Target, the uncharacterized protein SYNPCC7002_A1590 from Picosynechococcus sp.: MAIRFQALEVVALSVPEAPRPIQEYLQDIDCLVGAIADPERTEKIAPDQYQLKMRPIGFLDLYKFQPIVTLKIWCDRHYQVHIKSLDYQLRGLEPFMKGFKLDVTGRLQPIADEQEQWLLEGEADLQVKLELPPPLWFTPKALVKKTGDRLLREILQRIKGQLLDQLVRDYQVWANGTRENSACGDRLETHP

Starting design, a 70-residue minibinder: DMKFDSEEALERYIRKLYRFKRRFRQELYRMLREPEEGEGEKERYRADYRRLLVLFELYVAGNRRGFAAQ

Here is the predicted structure of the unmutated complex.
């Protein structure tokens, strides 16, 4: 029995004035990822690809698993940052991966308001499709869907909170540092 | 068809199932308090929960019988 969970979150935050423009910061994807993601759980695996080992997740105290998601993250020539999932696995739920599909898309873009003040606007869309494992296959589908949608929303809201708490501070530090400062990127491990 | 290496493994799984039932009851109560849910939807949730309770006990009993028969 297949079921789909989905969540969408949006964010907007004001960008303070700084010696270097926000557009330049957004082009440094390693710095951006280092500011928002937990560096001990994030690994750069290709020039525009990052593997995120998320904290273990419990579903109804029945299943506990660790999502590992590979994301392509890049800034286009219009300074819009894009996020797209490329690959995924659920450590602890390997027998149920057949029929599992995860899709993440997101974007983050600078927008000037009418007073020429800069804002960052973003959104993330998370969709999961899976076949229900026991005992969930006899659980009412509507209740399972509502619970799954809440779980996904809580994940996105936690990421939104980290973005709201950390991105502006990291930008200000980056903007007030030296131009050769690449310390943001040094938070991420790389693998051959 | 779950198989268990020991009675301890069976009992550990059954305790896990009862934690699931308790957690699911908490989710049901949350759904019943949502102001955007209509009374028809809430009554469906209650009926679904009653059905779940019956199927849950059958599932637990089935696992106990399966272990005893192995």

The target's site was a mostly hydrophobic surface formed by L60, L62 and the stretch from P134 to L143, with charges at D61, K146 and R150. The binder met it with two helices and a loop. All structures and binding changes here were predicted by computation, and none was observed experimentally.

The first swap was E37D, at a binder loop residue that formed a salt bridge with the target's K146. With E37D, predicted binding came out about equal to the starting design. Aspartate kept the bridge, suggesting that a shorter acid could still reach. E37 stayed.

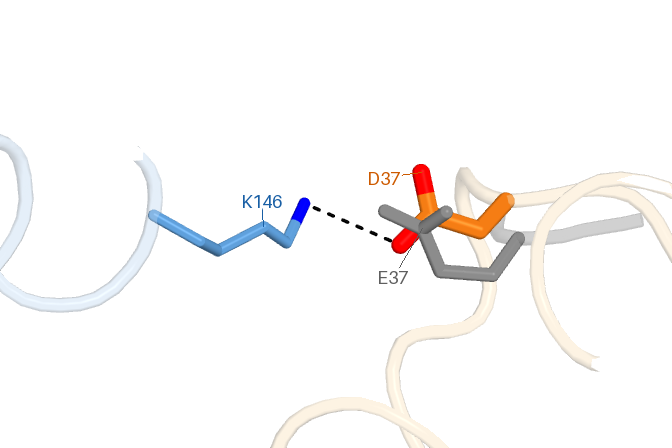
E37D beside the target's K146, with the old side chain in gray, the new one in orange and the target residue in blue. Only one of the repeated predictions is pictured each time, with dashes for its possible hydrogen bonds; the text counts only contacts that most of the models share.

Next came Y45F in helix 2, where tyrosine rested against the target's L143. Y45F versus the starting design: predicted weaker. The variant had no reliable bound structure, so the hydroxyl may have mattered, but the contacts did not show how.

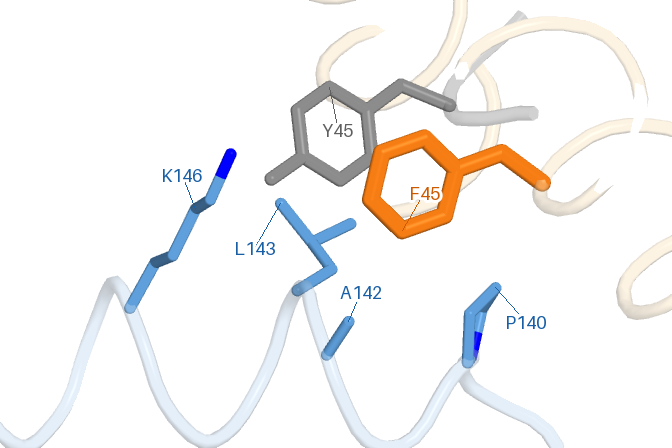
Y45F with the target's P140, A142, L143 and K146.

L52F changed a helix 2 leucine that lay against the target's F138 and T139. The modelled complex with L52F was likely tighter than the starting one. Phenylalanine kept both contacts and added the target's P140, probably because the ring covered more of this patch. This became the best design so far.

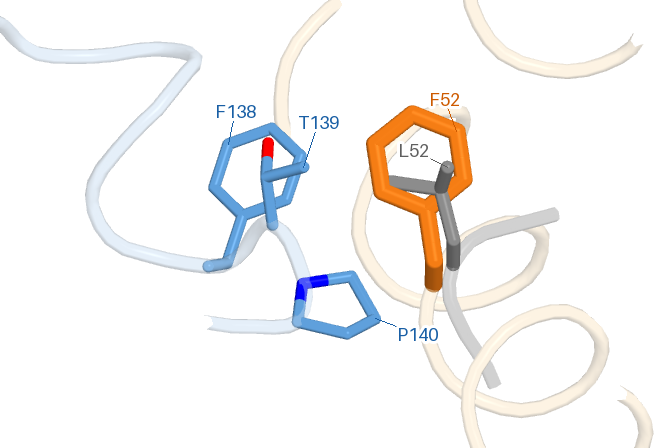
L52F with the target's F138, T139 and P140.

On that background, L55M replaced another helix 2 leucine touching the target's F138. Predicted affinity, relative to the best design so far, was maintained. Methionine, similarly hydrophobic, made the same contact. Elsewhere the binder's R23 lost its salt bridge to the target's D61 at no apparent net cost. L55 stayed.

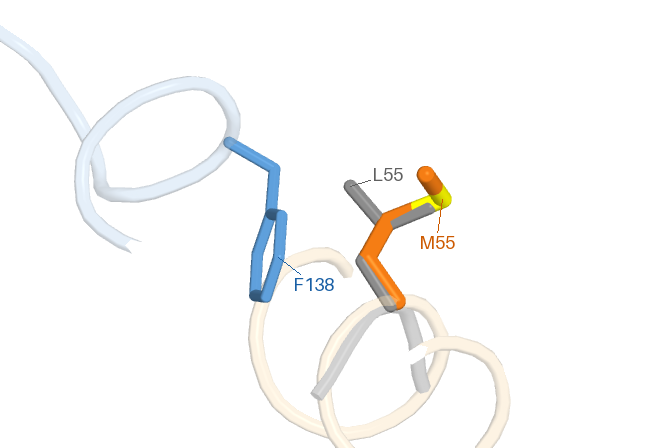
L55M beside the target's F138.

Further along helix 2, Y59L replaced a tyrosine spanning the target's P134, P135 and F138. With this swap, computed binding came out weaker than for the best design so far. Leucine reached only F138, and the binder's L17 also lost the target's P135. Aromatic rings stack well against proline, so uncovering the prolines was a plausible cause.

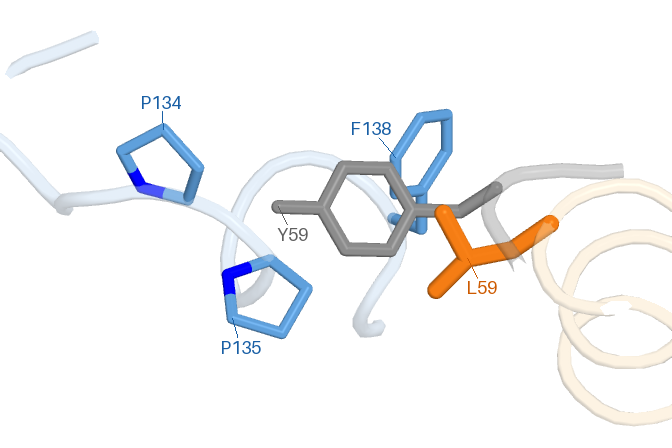
Y59L with the target's P134, P135 and F138.

The next step, L55V, returned to the leucine beside the target's F138. L55V versus the best design so far: equivalent in the prediction. Even the smaller valine reached F138, which suggested that side-chain size mattered little here. The swap was not kept.

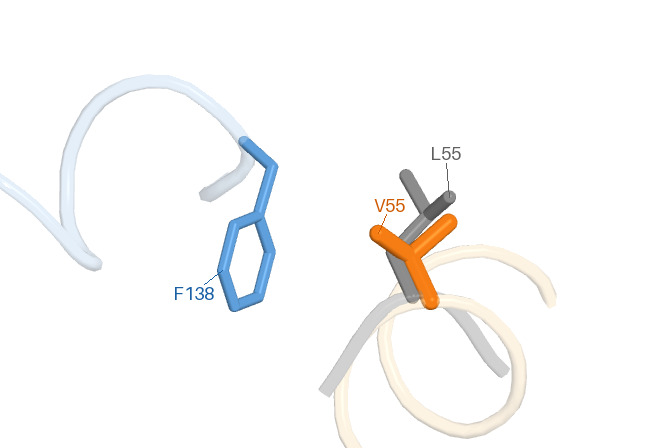
L55V beside the target's F138.

F56S put serine in place of a helix 2 phenylalanine that also contacted the target's F138. The modelled complex was likely far looser than with the best design so far. No dependable binding arrangement emerged. Trading a large ring for a small polar group may have cost packing against the target, within the binder, or both.

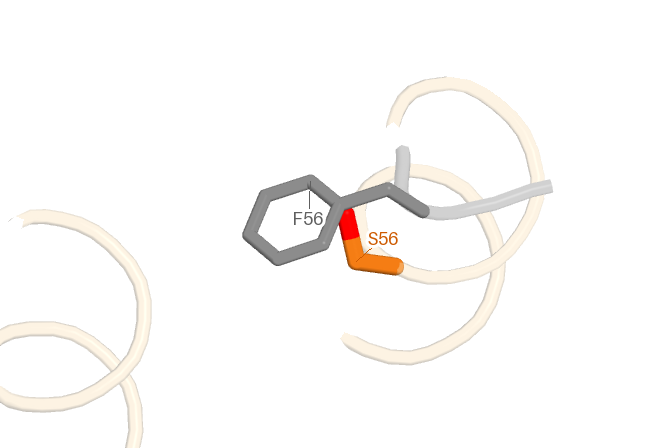
F56S, with the old binder laid onto the new pose and no target residue near enough to draw.

In helix 1, L17Y changed a leucine that sat against the target's P135. Predicted affinity fell sharply from that of the best design so far. The binder's placement became uncertain, so I could only infer that tyrosine was too bulky or too polar for the space.

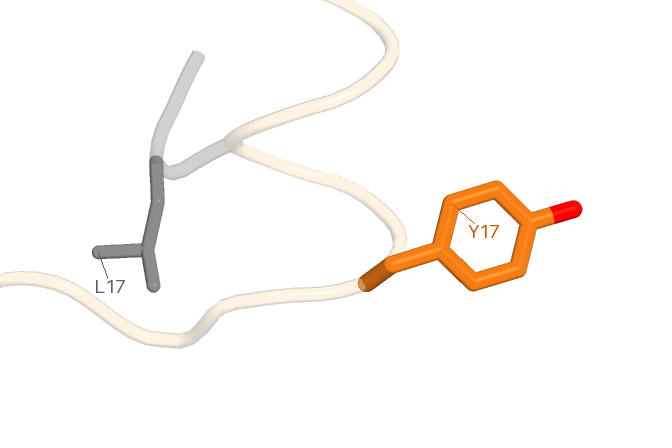
L17Y, with the old binder superimposed on the new pose and no target residue close enough to show.

F20L altered the helix 1 ring that contacted the target's L60, L62, P135 and L136. With F20L, modelled binding came out weaker than for the best design so far. Leucine held only L62 and L136, and several neighboring contacts shifted. It was probably too small to span this hydrophobic cluster.

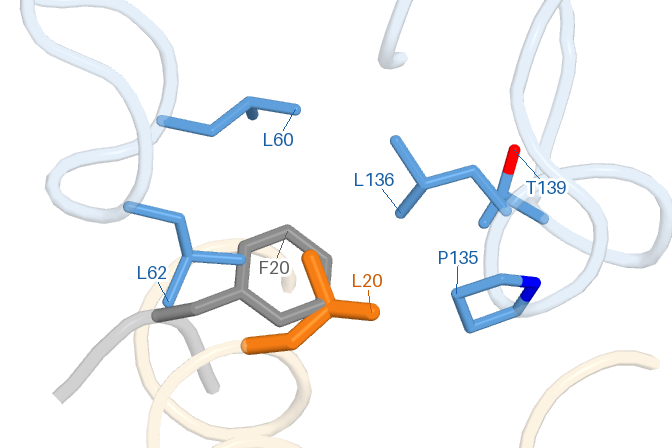
F20L among the target's L60, L62, P135, L136 and T139.

F52V revisited the helix 2 phenylalanine lying across the target's F138, T139 and P140. F52V versus the best design so far: predicted much weaker. There was no trustworthy bound structure to inspect, but the order at this position, phenylalanine over leucine over valine, fitted a need for hydrophobic reach. F52 stayed.

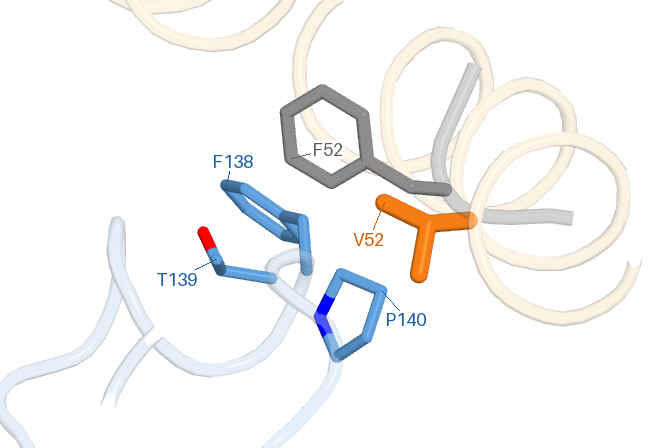
F52V with the target's F138, T139 and P140.

Y13M replaced a helix 1 tyrosine that only grazed the target's P135. The computed complex was likely looser than with the best design so far. Methionine made no consistent target contact, the binder's R23 lost its bridge to the target's D61, and the binder's R30 stopped packing against the target's R150. The tyrosine may have helped position the helix, since its own slight contact hardly explained the result.

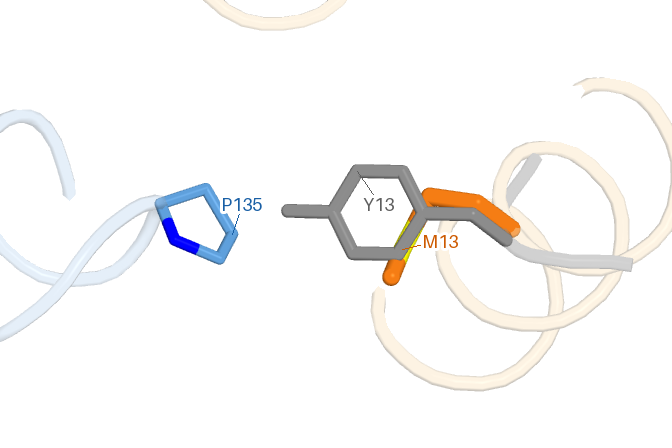
Y13M near the target's P135.

R30E reversed the charge of a helix 1 arginine lying against the target's R150, another positive residue. Expected affinity held level with the best design so far. Glutamate found no steady partner on the target, so any relief from repulsion may have been offset by lost packing. R30 stayed.

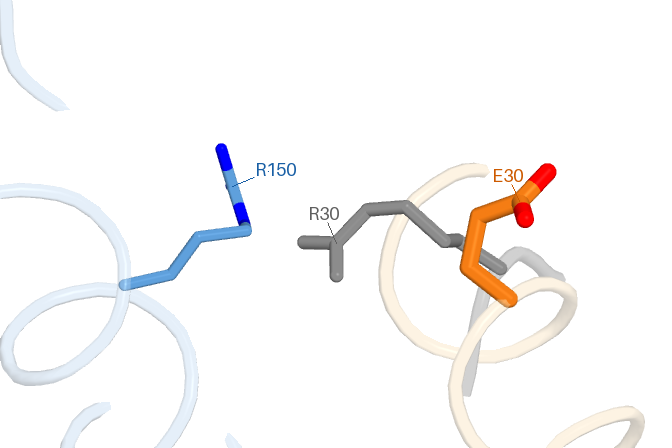
R30E near the target's R150.

Next door, M31D replaced a methionine touching the target's L143 and K146. With M31D, predicted binding came out about equal to the best design so far. Aspartate formed a salt bridge with the target's R150, and nearby charges rearranged, with the binder's E41 replacing E37 as the partner of the target's K146. The polar gains probably just balanced the lost packing, and M31 stayed.

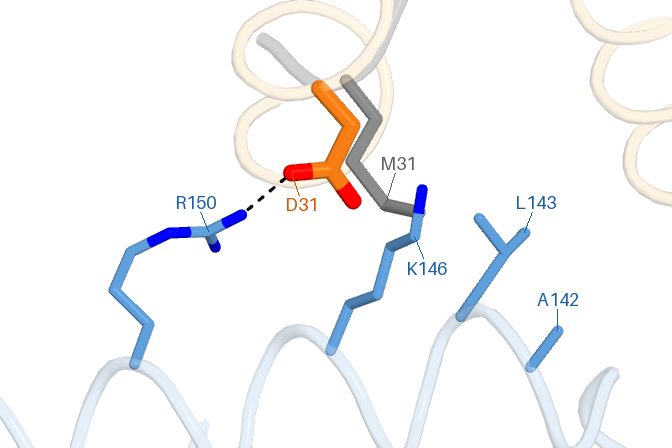
M31D with the target's A142, L143, K146 and R150.

L28H changed a helix 1 leucine that leaned on the target's L143. L28H versus the best design so far: predicted stronger. Histidine itself only brushed L143, but the binder's E27 now reached that residue and its M31 reached the target's A142. The benefit may therefore have come from how the neighbors settled. H28 was carried forward with F52.

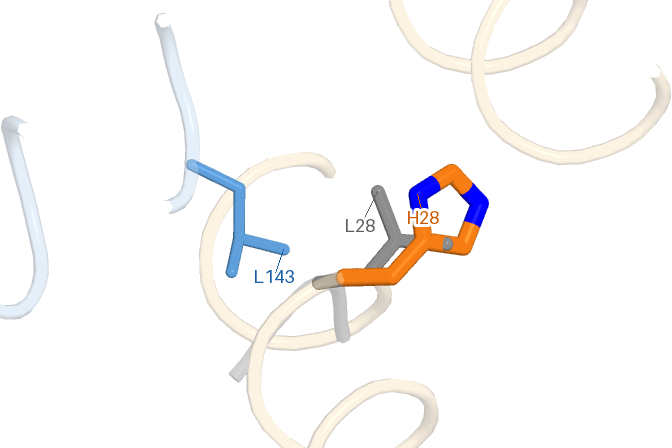
L28H beside the target's L143.

L55M was then tried on this new background, where the leucine still touched the target's F138. The modelled complex was likely no different in strength from that of the best design so far. Methionine again kept the contact, consistent with a tolerant position, while the binder's K16 lost its hydrogen bond to the backbone of the target's L62. L55 stayed.

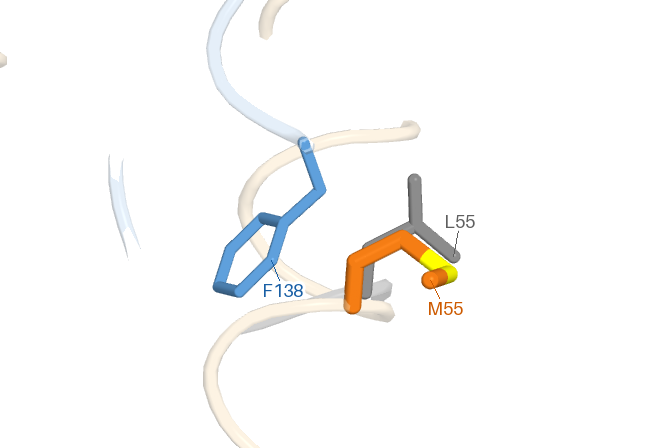
L55M with the target's F138.

F24V replaced a helix 1 phenylalanine contacting the target's T139, P140 and L143. Predicted affinity rose greatly over the best design so far, and the swap was kept. Valine held T139 and L143 and gave up P140, so the contacts alone did not explain the gain. Perhaps the smaller side chain relieved crowding, given that the binder's F52 also covered the target's T139 and P140.

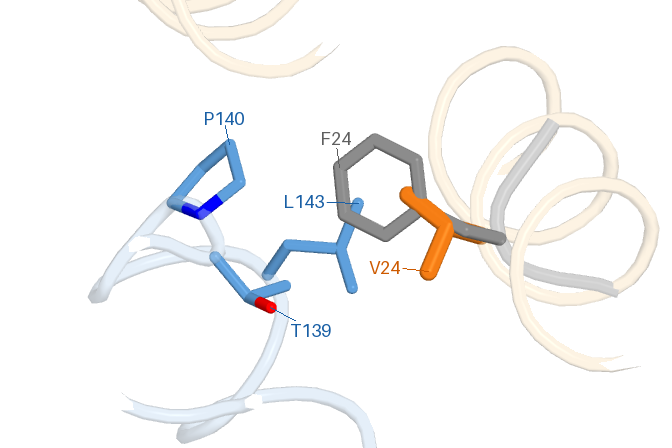
F24V with the target's T139, P140 and L143.

The best design overall carried F24V, L28H and L52F, and was predicted to bind far better than the start: DMKFDSEEALERYIRKLYRFKRRVRQEHYRMLREPEEGEGEKERYRADYRRFLVLFELYVAGNRRGFAAQ

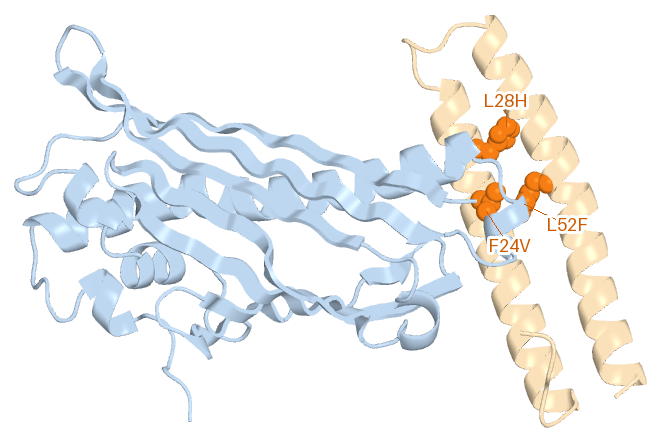
The final complex, with the target in pale blue, the binder in pale orange and the side chains changed by F24V, L28H and L52F as orange spheres.

For this target, the predictions favored aromatic binder residues over the hydrophobic, proline-rich surface: F20 against the target's L60, L62, P135 and L136, F52 across its F138 to P140, and Y59 on its P134, P135 and F138. They also favored keeping the binder's Y13, L17, Y45 and F56, though for less clear reasons. Near the target's L143, they preferred a compact valine to phenylalanine at binder position 24, and histidine to leucine at 28.

Binder position 55 accepted each aliphatic side chain tried, and swaps at 30, 31 and 37, facing the target's K146 and R150, brought no predicted gain even when a new salt bridge formed. The changes the predictions argued against most strongly were tyrosine at binder position 17, valine at 52 and serine at 56, followed by leucine at 20 or 59, methionine at 13 and loss of the hydroxyl at 45.